The target is a NERD domain-containing protein from Paraburkholderia, possibly a single domain of it: MTERCGSCGRKHADAFVATQAVLGYPNQDAKEPAVAERRQRYIDFSRKLHAVLAPLLGERYSLHEELTVLTSQGFAGPVVRADCVALTSIGVFVISQVDWAVKEVSLCSEKNSLRVLTAPKTYEIYPSPLRYTAPAVHFLSALLHEFEVPVDTVAVFNNEMCDFWEGLPTSLLKVSELHHFSG

The starting design is a 71-residue minibinder: MADRDEDRRARSKYIKFLLEILENRLAASGGKFSRAMRRQAKALLRLAVKLNGDAREPVIEFLDRFERRRR

A model of the two together, with the target as the first chain:
Amino acid sequence: MTERCGSCGRKHADAFVATQAVLGYPNQDAKEPAVAERRQRYIDFSRKLHAVLAPLLGERYSLHEELTVLTSQGFAGPVVRADCVALTSIGVFVISQVDWAVKEVSLCSEKNSLRVLTAPKTYEIYPSPLRYTAPAVHFLSALLHEFEVPVDTVAVFNNEMCDFWEGLPTSLLKVSELHHFSG
Amino acid sequence: MADRDEDRRARSKYIKFLLEILENRLAASGGKFSRAMRRQAKALLRLAVKLNGDAREPVIEFLDRFERRRR
Repeated sequence: MTERCGSCGRKHADAFVATQAVLGYPNQDAKEPAVAERRQRYIDFSRKLHAVLAPLLGERYSLHEELTVLTSQGFAGPVVRADCVALTSIGVFVISQVDWAVKEVSLCSEKNSLRVLTAPKTYEIYPSPLRYTAPAVHFLSALLHEFEVPVDTVAVFNNEMCDFWEGLPTSLLKVSELHHFSG
Repeated sequence: MADRDEDRRARSKYIKFLLEILENRLAASGGKFSRAMRRQAKALLRLAVKLNGDAREPVIEFLDRFERRRR
């Protein structure tokens, strides 16, 4: 998995880099696998979220999958493609799915980045998933200001075996830790 | 051409999301918004129509309920 950090390059979603080679359209077959992979990824993630949230919240939430969220007043400007946005009684959560094949995640001195163990004794610096969604959270918070609806972001790691070191932001979670939404 | 359809679908999903927030908030407020909330709701609805003309019907339906012309 390759990650890039730029103003609008390969665009901030570290989880989406792997699908780009499949998005070419030399014919319909090449496009279909990329679309199907993205759709299946969202379906699988939505299923995981429902499995955790439904026992906690009952019917008092909704999930909006693959939501393109504005960061400014129009679609001509930058947008954030959220894997899922959860609308709950306690707030709006912009949720990113993190598929990093890493064994450990820890803080690093570089702001808005994380140190990850990708192989034995091999550490790399990855942009934080929270960095990507922050502009959308800021815009939604302003848009919903008078309604007093809290807007926050959560990055959910699919790999339950990944070790999170102490001091990581509380908004970096594994699926098994999502019960914190109720708190 | 395909990009336009994808953009309209993305805008429609975002607008449906915003309308659901408004509906939930109106219900949580007992069917009434404060004066400040009403102004913000109207501004948000105007933005929704500007972003996607297909949103006109859902927005008009919300405004009818919001302004209680039928109830």

The site spans two kinds of surface. Target strands present His64, Leu67, Leu70, Val85, Leu87 and Val92, with Phe75 on a nearby loop, while a target helix presents Leu140, Leu143, Leu144, Glu146 and Phe147. The binder's first helix lays Tyr14, Phe17 and Ile21 across the hydrophobic residues and makes hydrogen bonds through Lys13, Glu20 and Arg25. Its second helix meets target Phe147 with Met37, Gln40 and Leu44.

All structures are models, and every ranking is a prediction of binding computed from the modeled interface, not a measurement. Each mutant is built on the running best and compared with it.

## Mutant 1: F17N+I21W+R25N

This mutant ranks far lower than the starting design. It cannot be placed reliably on the target, so only the old contacts are informative. Binder Phe17 sits among target His64, Leu67, Val85, Val92 and Leu140, Ile21 touches Leu87 and Leu144, and Arg25 bonds to the backbone of Phe147. A polar asparagine in a greasy patch, a bulky tryptophan beside it and a shorter side chain at 25 could each contribute.

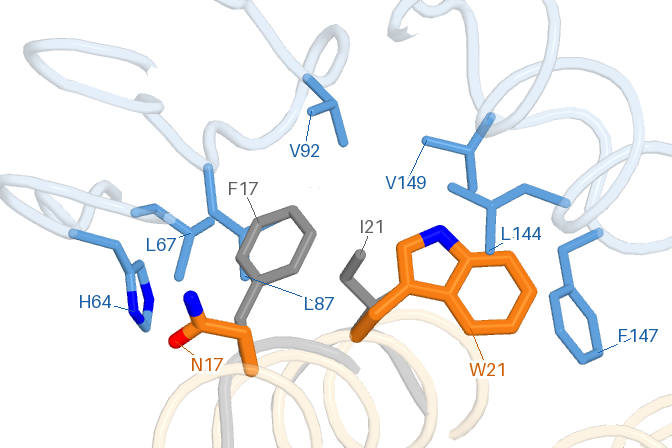
F17N and I21W overlaid on the earlier pose near target His64, Leu67, Leu87 and Leu144, with old side chains gray, new ones orange and target residues blue. The close-ups each come from a single predicted structure, whose polar contacts are dashed; the text goes by what most predictions agree on, which may be fewer bonds.

## Mutant 2: N24F+M37Y+A41T

These three mutations also rank far lower. Binder Phe24 makes fuller contact with target Leu87 than asparagine does, Tyr37 still rests on Phe147, and Thr41 only grazes it. However, binder Phe33 leaves Phe147, and Gln40 loses its hydrogen bonds to the target backbone. The added bulk may disturb how the second helix sits, though no single mutation can be blamed.

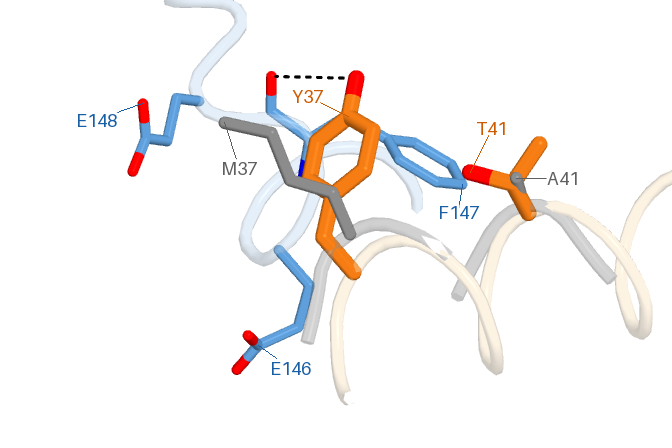
M37Y and A41T beside target Glu146, Phe147 and Glu148.

## Mutant 3: Q40R

On its own, Q40R ranks lower. Binder Gln40 bonds to the backbone of target Leu143 and Glu146. Arginine keeps the Leu143 bond and lies against Leu143 and Phe147, but loses contact with Glu146. A new salt bridge from binder Arg25 to target Glu148 does not compensate. Arginine may simply fit this helix end less well.

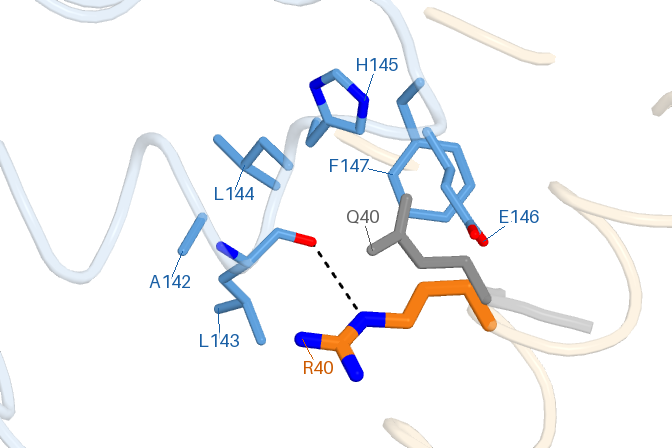
Q40R with target Leu143, Glu146 and Phe147.

## Mutant 4: A36L+Q40E+A41E

The ranking stays about level. Binder Leu36 gives up alanine's contact with target Glu146, and Glu40 trades its backbone hydrogen bonds for a like charge near that same glutamate. The binder shifts, with Glu41 settling on target Phe147 as Leu22, Phe33 and Met37 come off it. These changes look costly, and the contacts do not explain the tie.

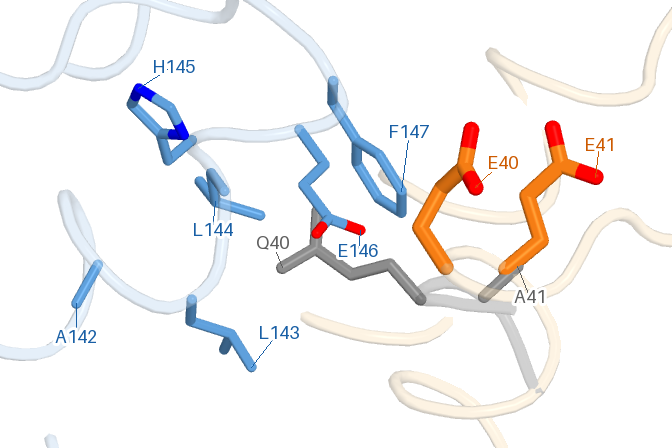
Q40E and A41E along the target segment from Ala142 to Phe147.

## Mutant 5: D7T+F17V+L44N

This combination ranks much the same as the starting design. Binder Val17 keeps target His64 and Leu67 and picks up Leu87, but no longer reaches Val85, Val92 or Leu140. Binder Ile21 takes over the Val92 contact, Lys13 leans onto Leu67, and Glu6 pairs with target Arg81. Asn44 bonds to the backbone of target Leu143 while Gln40 loses its bonds, and position 7 stays clear of the target. Gains and losses plausibly cancel.

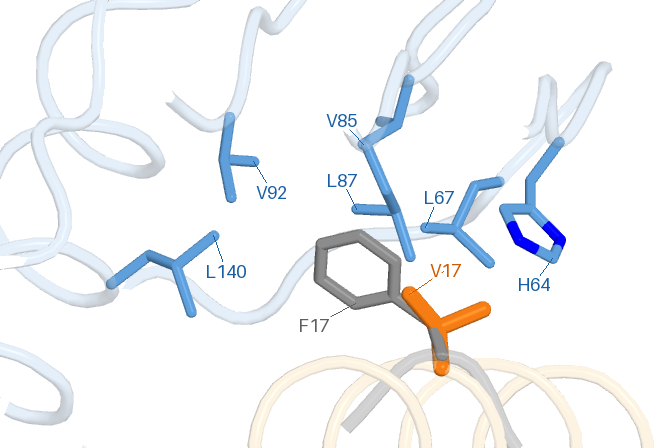
F17V among target His64, Leu67, Val85, Leu87, Val92 and Leu140.

## Mutant 6: L47F

L47F leaves the ranking essentially unchanged. Binder Leu47, on the second helix, only brushes target Gln73 and Leu143, and phenylalanine finds no lasting contact. A larger hydrophobic group seems to add nothing when it has no surface to cover.

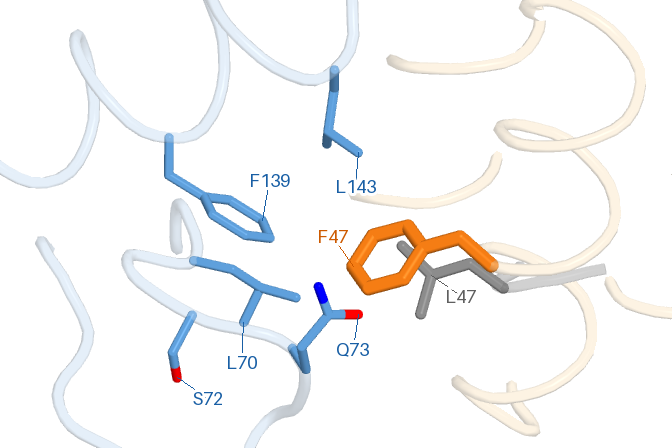
L47F near target Leu70, Gln73, Phe139 and Leu143.

## Mutant 7: L47E

With L47E, the design ranks higher and becomes the running best. The binder moves to a new pose in which Glu47 lies against target Phe75. Binder Arg11 now bonds to the backbone of Phe75 and Gly77, and Lys13 touches Leu67. In exchange, binder Phe33 and Met37 release target Phe147, and Gln40 loses its bond to Leu143. Glutamate forms no salt bridge with the target, so the gain probably comes from a pose that engages the Phe75 loop more closely.

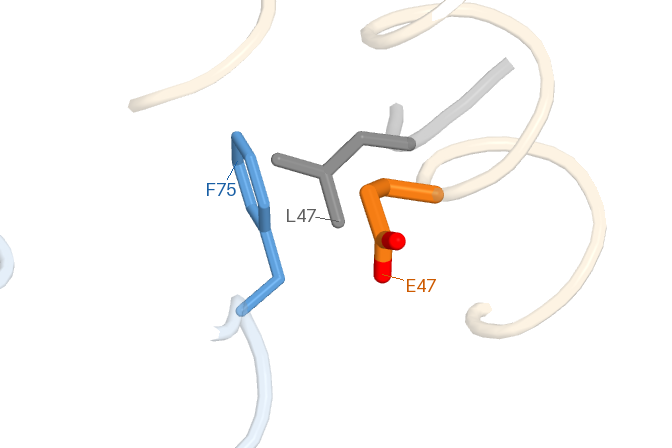
L47E beside target Phe75, with the old binder overlaid on the new pose.

## Mutant 8: L51A

Adding L51A to the L47E design makes it rank far lower. Binder Leu51 touches target Leu70 and Phe75 in the starting design, but has no stable target contact in the running best, and neither does alanine. Even so, the pose moves, undoing the Arg11 hydrogen bonds and the Lys13 contact with target Leu67. Leucine may support the binder's own helix packing, and through it the interface.

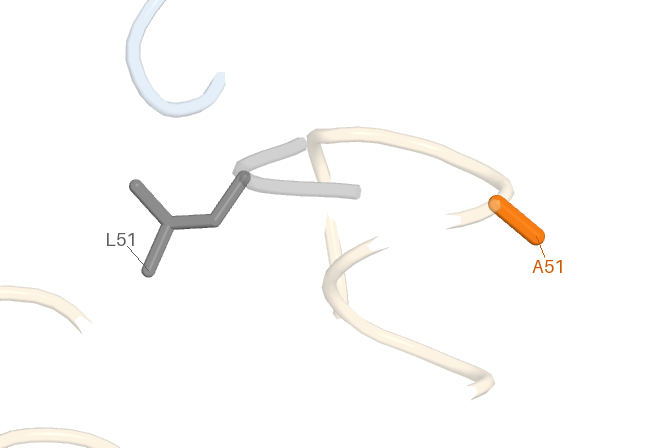
L51A with the old binder overlaid on the new pose and no target residue near enough to draw.

## Mutant 9: F17L

F17L ranks far below the running best. Binder Phe17 covers target His64, Leu67, Val85 and Val92, whereas the leucine version yields no trustworthy pose. Since leucine is also hydrophobic, shape probably matters here. A ring is not an absolute requirement, because valine is tolerated in mutant 5, albeit with other mutations and before L47E.

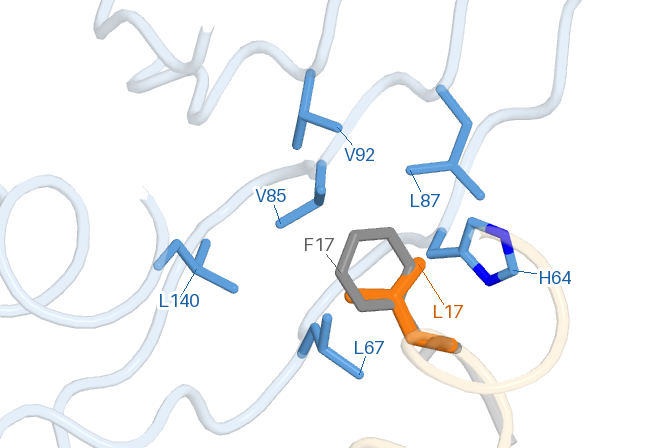
F17L facing target His64, Leu67, Val85 and Val92.

## Mutant 10: D3M+D7E+I21V

Here the ranking barely moves. Binder positions 3 and 7 have no regular target partner before or after. Val21 keeps isoleucine's contacts with target Leu87 and Leu144, and binder Met37 returns to Phe147. A slightly smaller branched side chain appears sufficient at 21.

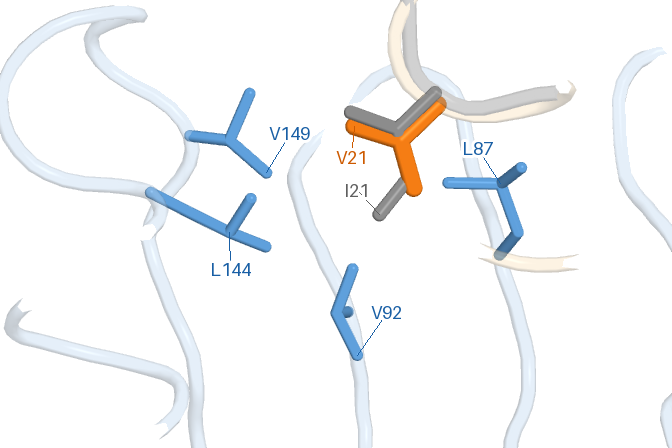
I21V near target Leu87, Val92, Leu144 and Val149.

## Mutant 11: R11K+K13L+E20R

This mutant ranks far lower, and the model finds no dependable placement for it. All three original binder residues make hydrogen bonds: Arg11 to the backbone of target Phe75 and Gly77, Lys13 to the backbone of Glu65, and Glu20 to Ser62 and His64. Leucine's side chain cannot donate such a bond, and arginine at 20 replaces an acceptor with a longer donor of opposite charge. Their separate effects are unknown.

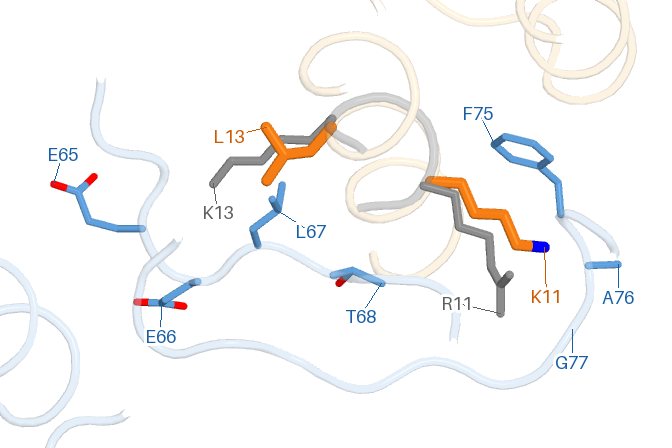
R11K and K13L overlaid on the earlier pose near target Glu65, Leu67, Phe75 and Gly77.

## Mutant 12: E6D+R11T+K13T

The result is a lower rank. Each mutation shortens a side chain on the first helix. Binder Asp6 loses the salt bridge to target Arg81, Thr11 only skims Leu70 and Phe75, and Thr13 skims Leu67 without bonding to Glu65. Binder Tyr14 and Phe17 also lose target Thr68 and Val92, respectively, although Ala36 gains Glu146. Insufficient reach is a likely common cause.

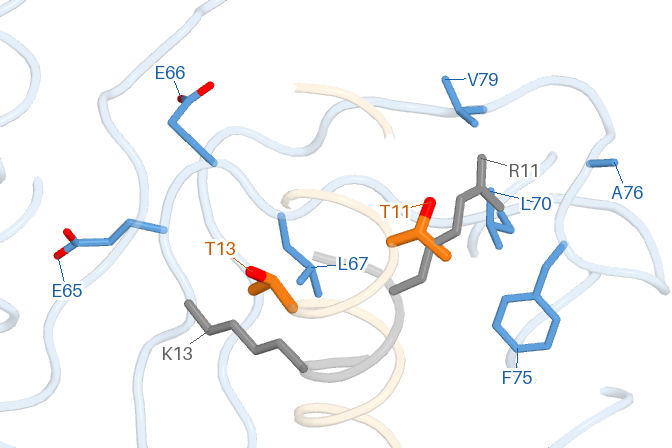
R11T and K13T near target Glu65, Leu67, Leu70 and Phe75.

## Mutant 13: A2N+R11L+S29Q

This set ranks higher, so all three mutations join L47E in the running best. Binder Leu11 gives up arginine's backbone hydrogen bonds and packs directly against target Phe75, while Ala36 gains contact with Glu146. Positions 2 and 29 stay off the target. Leucine on an aromatic ring buries nonpolar surface, which makes R11L the likeliest contributor, but it is never tested alone.

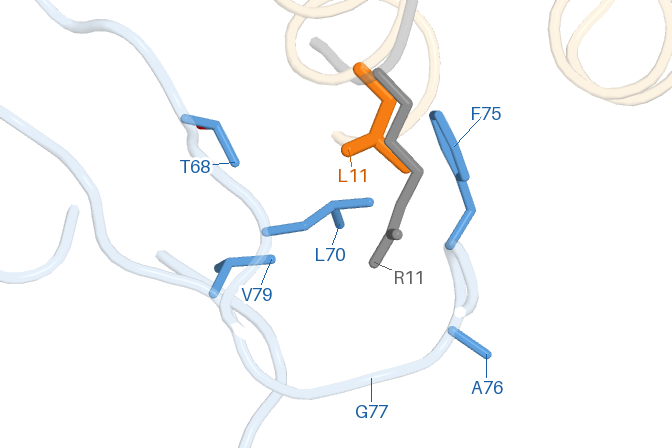
R11L beside target Phe75, Ala76 and Gly77.

## Mutant 14: K13R

K13R ties, roughly, with the new running best. Like lysine, binder Arg13 bonds to the backbone of target Glu65 and Glu66 and lies along Leu67. Both residues offer a long aliphatic stem ending in a hydrogen bond donor, which seems to be what this spot accommodates.

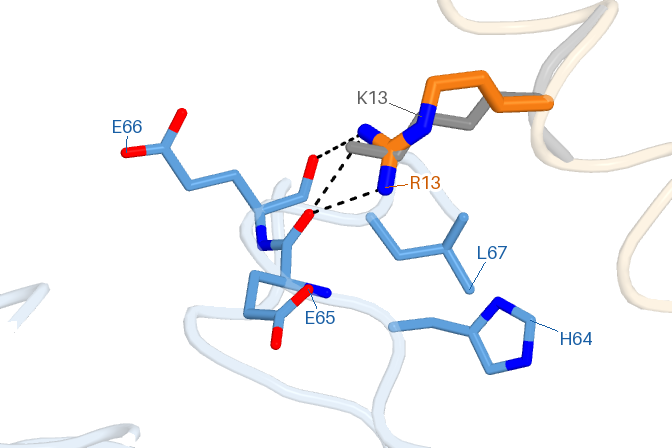
K13R with target Glu65, Glu66 and Leu67.

## Mutant 15: M37Q

The M37Q mutant ranks lower. Locally it looks attractive: binder Gln37 keeps methionine's contact with target Phe147 and adds a backbone hydrogen bond to Glu146. Binder Phe33, Gln40 and Phe17 also gain contacts on the target helix. Farther away, though, binder Lys13, Tyr14 and Ile15 lose their packing on target Leu67, Thr68 and Phe75, respectively. The binder may be favoring one side of the site at the other's expense.

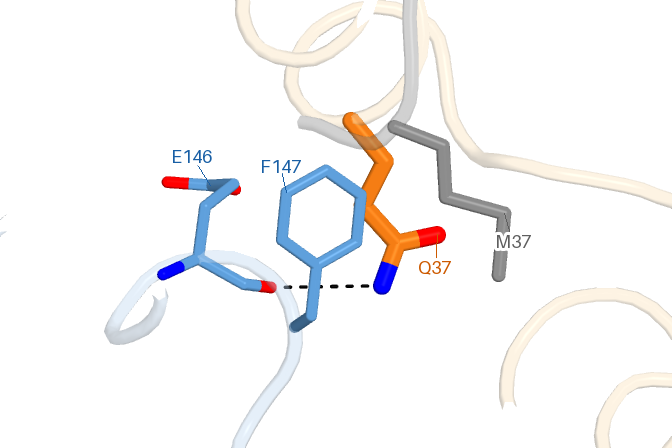
M37Q near target Glu146 and Phe147, with the old binder overlaid on the new pose.

## Mutant 16: R25H

Introducing R25H lowers the rank. Binder His25 still touches target Phe147 and bonds to its backbone, but arginine's salt bridge to Glu148 is gone. Histidine is shorter and mostly uncharged at neutral pH, so reach or charge could be responsible.

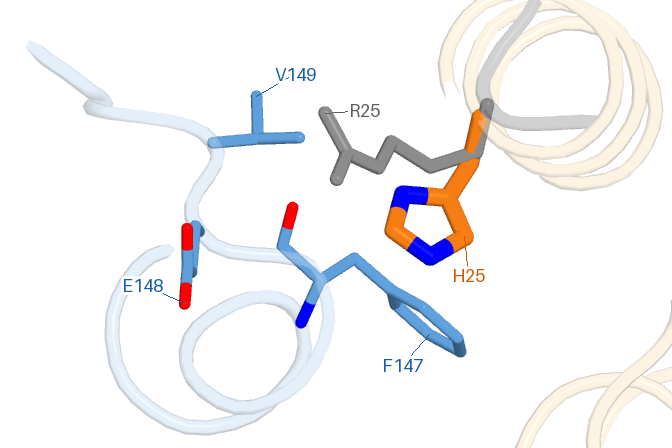
R25H beside target Phe147, Glu148 and Val149.

## Mutant 17: D3M+D7E+M37Q

Together, these rank lower than the running best. Binder Met3 stays away from the target, and Glu7 swaps aspartate's salt bridge with target Arg10 for contact with Phe75. Gln37 again bonds to the Glu146 backbone, and binder Phe17 and Ile21 gain hydrophobic contacts, while Lys13 loses target Leu67 and Tyr14 loses Thr68 and Phe75. This echoes M37Q alone, and the other two mutations do not rescue it.

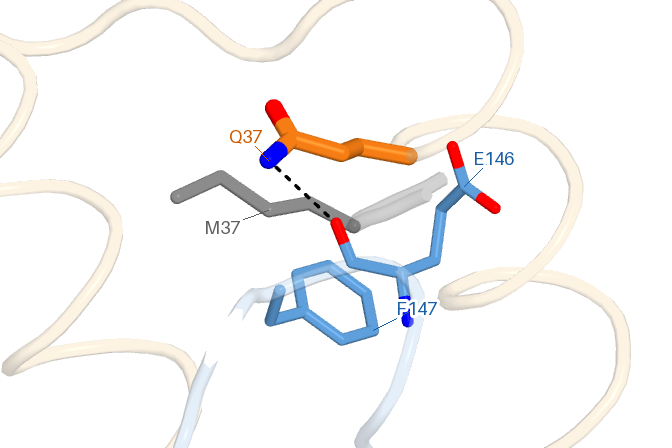
M37Q in the triple mutant near target Glu146 and Phe147, with the old binder overlaid on the new pose.

## Mutant 18: R25K

R25K ranks about even with the running best. Binder Lys25 retains both the packing and the backbone hydrogen bond at target Phe147, but shows no salt bridge to Glu148. That bridge therefore looks dispensable, and its loss alone cannot explain histidine's lower rank. A long, flexible, positive side chain is the feature lysine and arginine share.

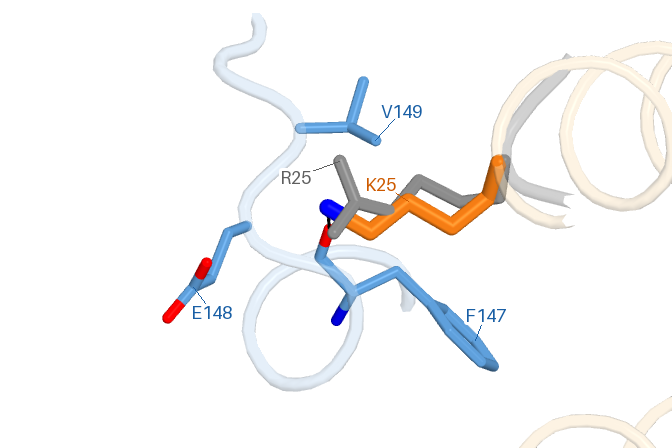
R25K beside target Phe147, Glu148 and Val149.

## What the target wants

The overall best is mutant 13, carrying A2N+R11L+S29Q+L47E. It ranks far higher than the starting design, and its interface is predicted with confidence: MNDRDEDRRALSKYIKFLLEILENRLAAQGGKFSRAMRRQAKALLREAVKLNGDAREPVIEFLDRFERRRR

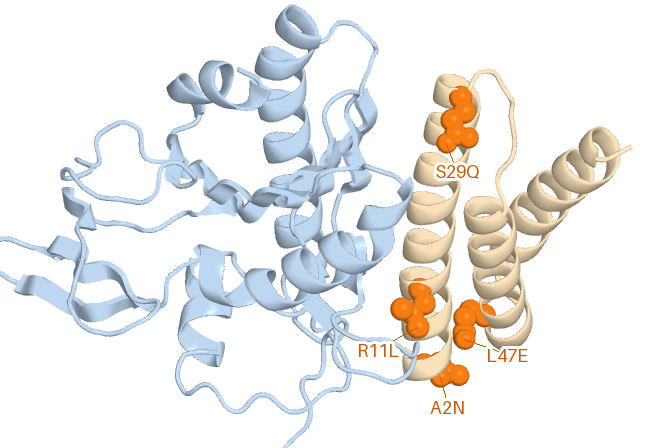
The final complex, with the target pale blue, the binder pale orange and side chains that differ from the start as orange spheres.

The predictions favor a first helix with well-fitted hydrophobic side chains along the target's strands. Binder Phe17 covers target His64, Leu67, Val85 and Val92, and isoleucine or valine at 21 meets Leu87 and Leu144. Around target Phe75, the preferred arrangement gathers binder Leu11, Tyr14 and Ile15, together with Glu47 from the second helix. L47E is the only gain traced to a single mutation.

At the edges, the models prefer polar side chains with reach: lysine or arginine at binder position 13 for the backbone of target Glu65 and Glu66, and either one at 25 for the backbone of Phe147. Binder Glu20 is worth keeping for target Ser62 and His64, though it is never varied alone. On the second helix, the predictions favor retaining Met37 and Gln40 beside target Phe147, and Leu51 despite its lack of steady target contact.

The single mutations to avoid, by these rankings, are F17L, L51A, Q40R, M37Q and R25H. Combinations that shorten or strip the first helix's hydrogen bond donors, or add bulk around Phe147, also tend to fare poorly. An extra hydrogen bond at one end of this site is not predicted to pay off when packing on target Leu67, Thr68 and Phe75 is lost at the other.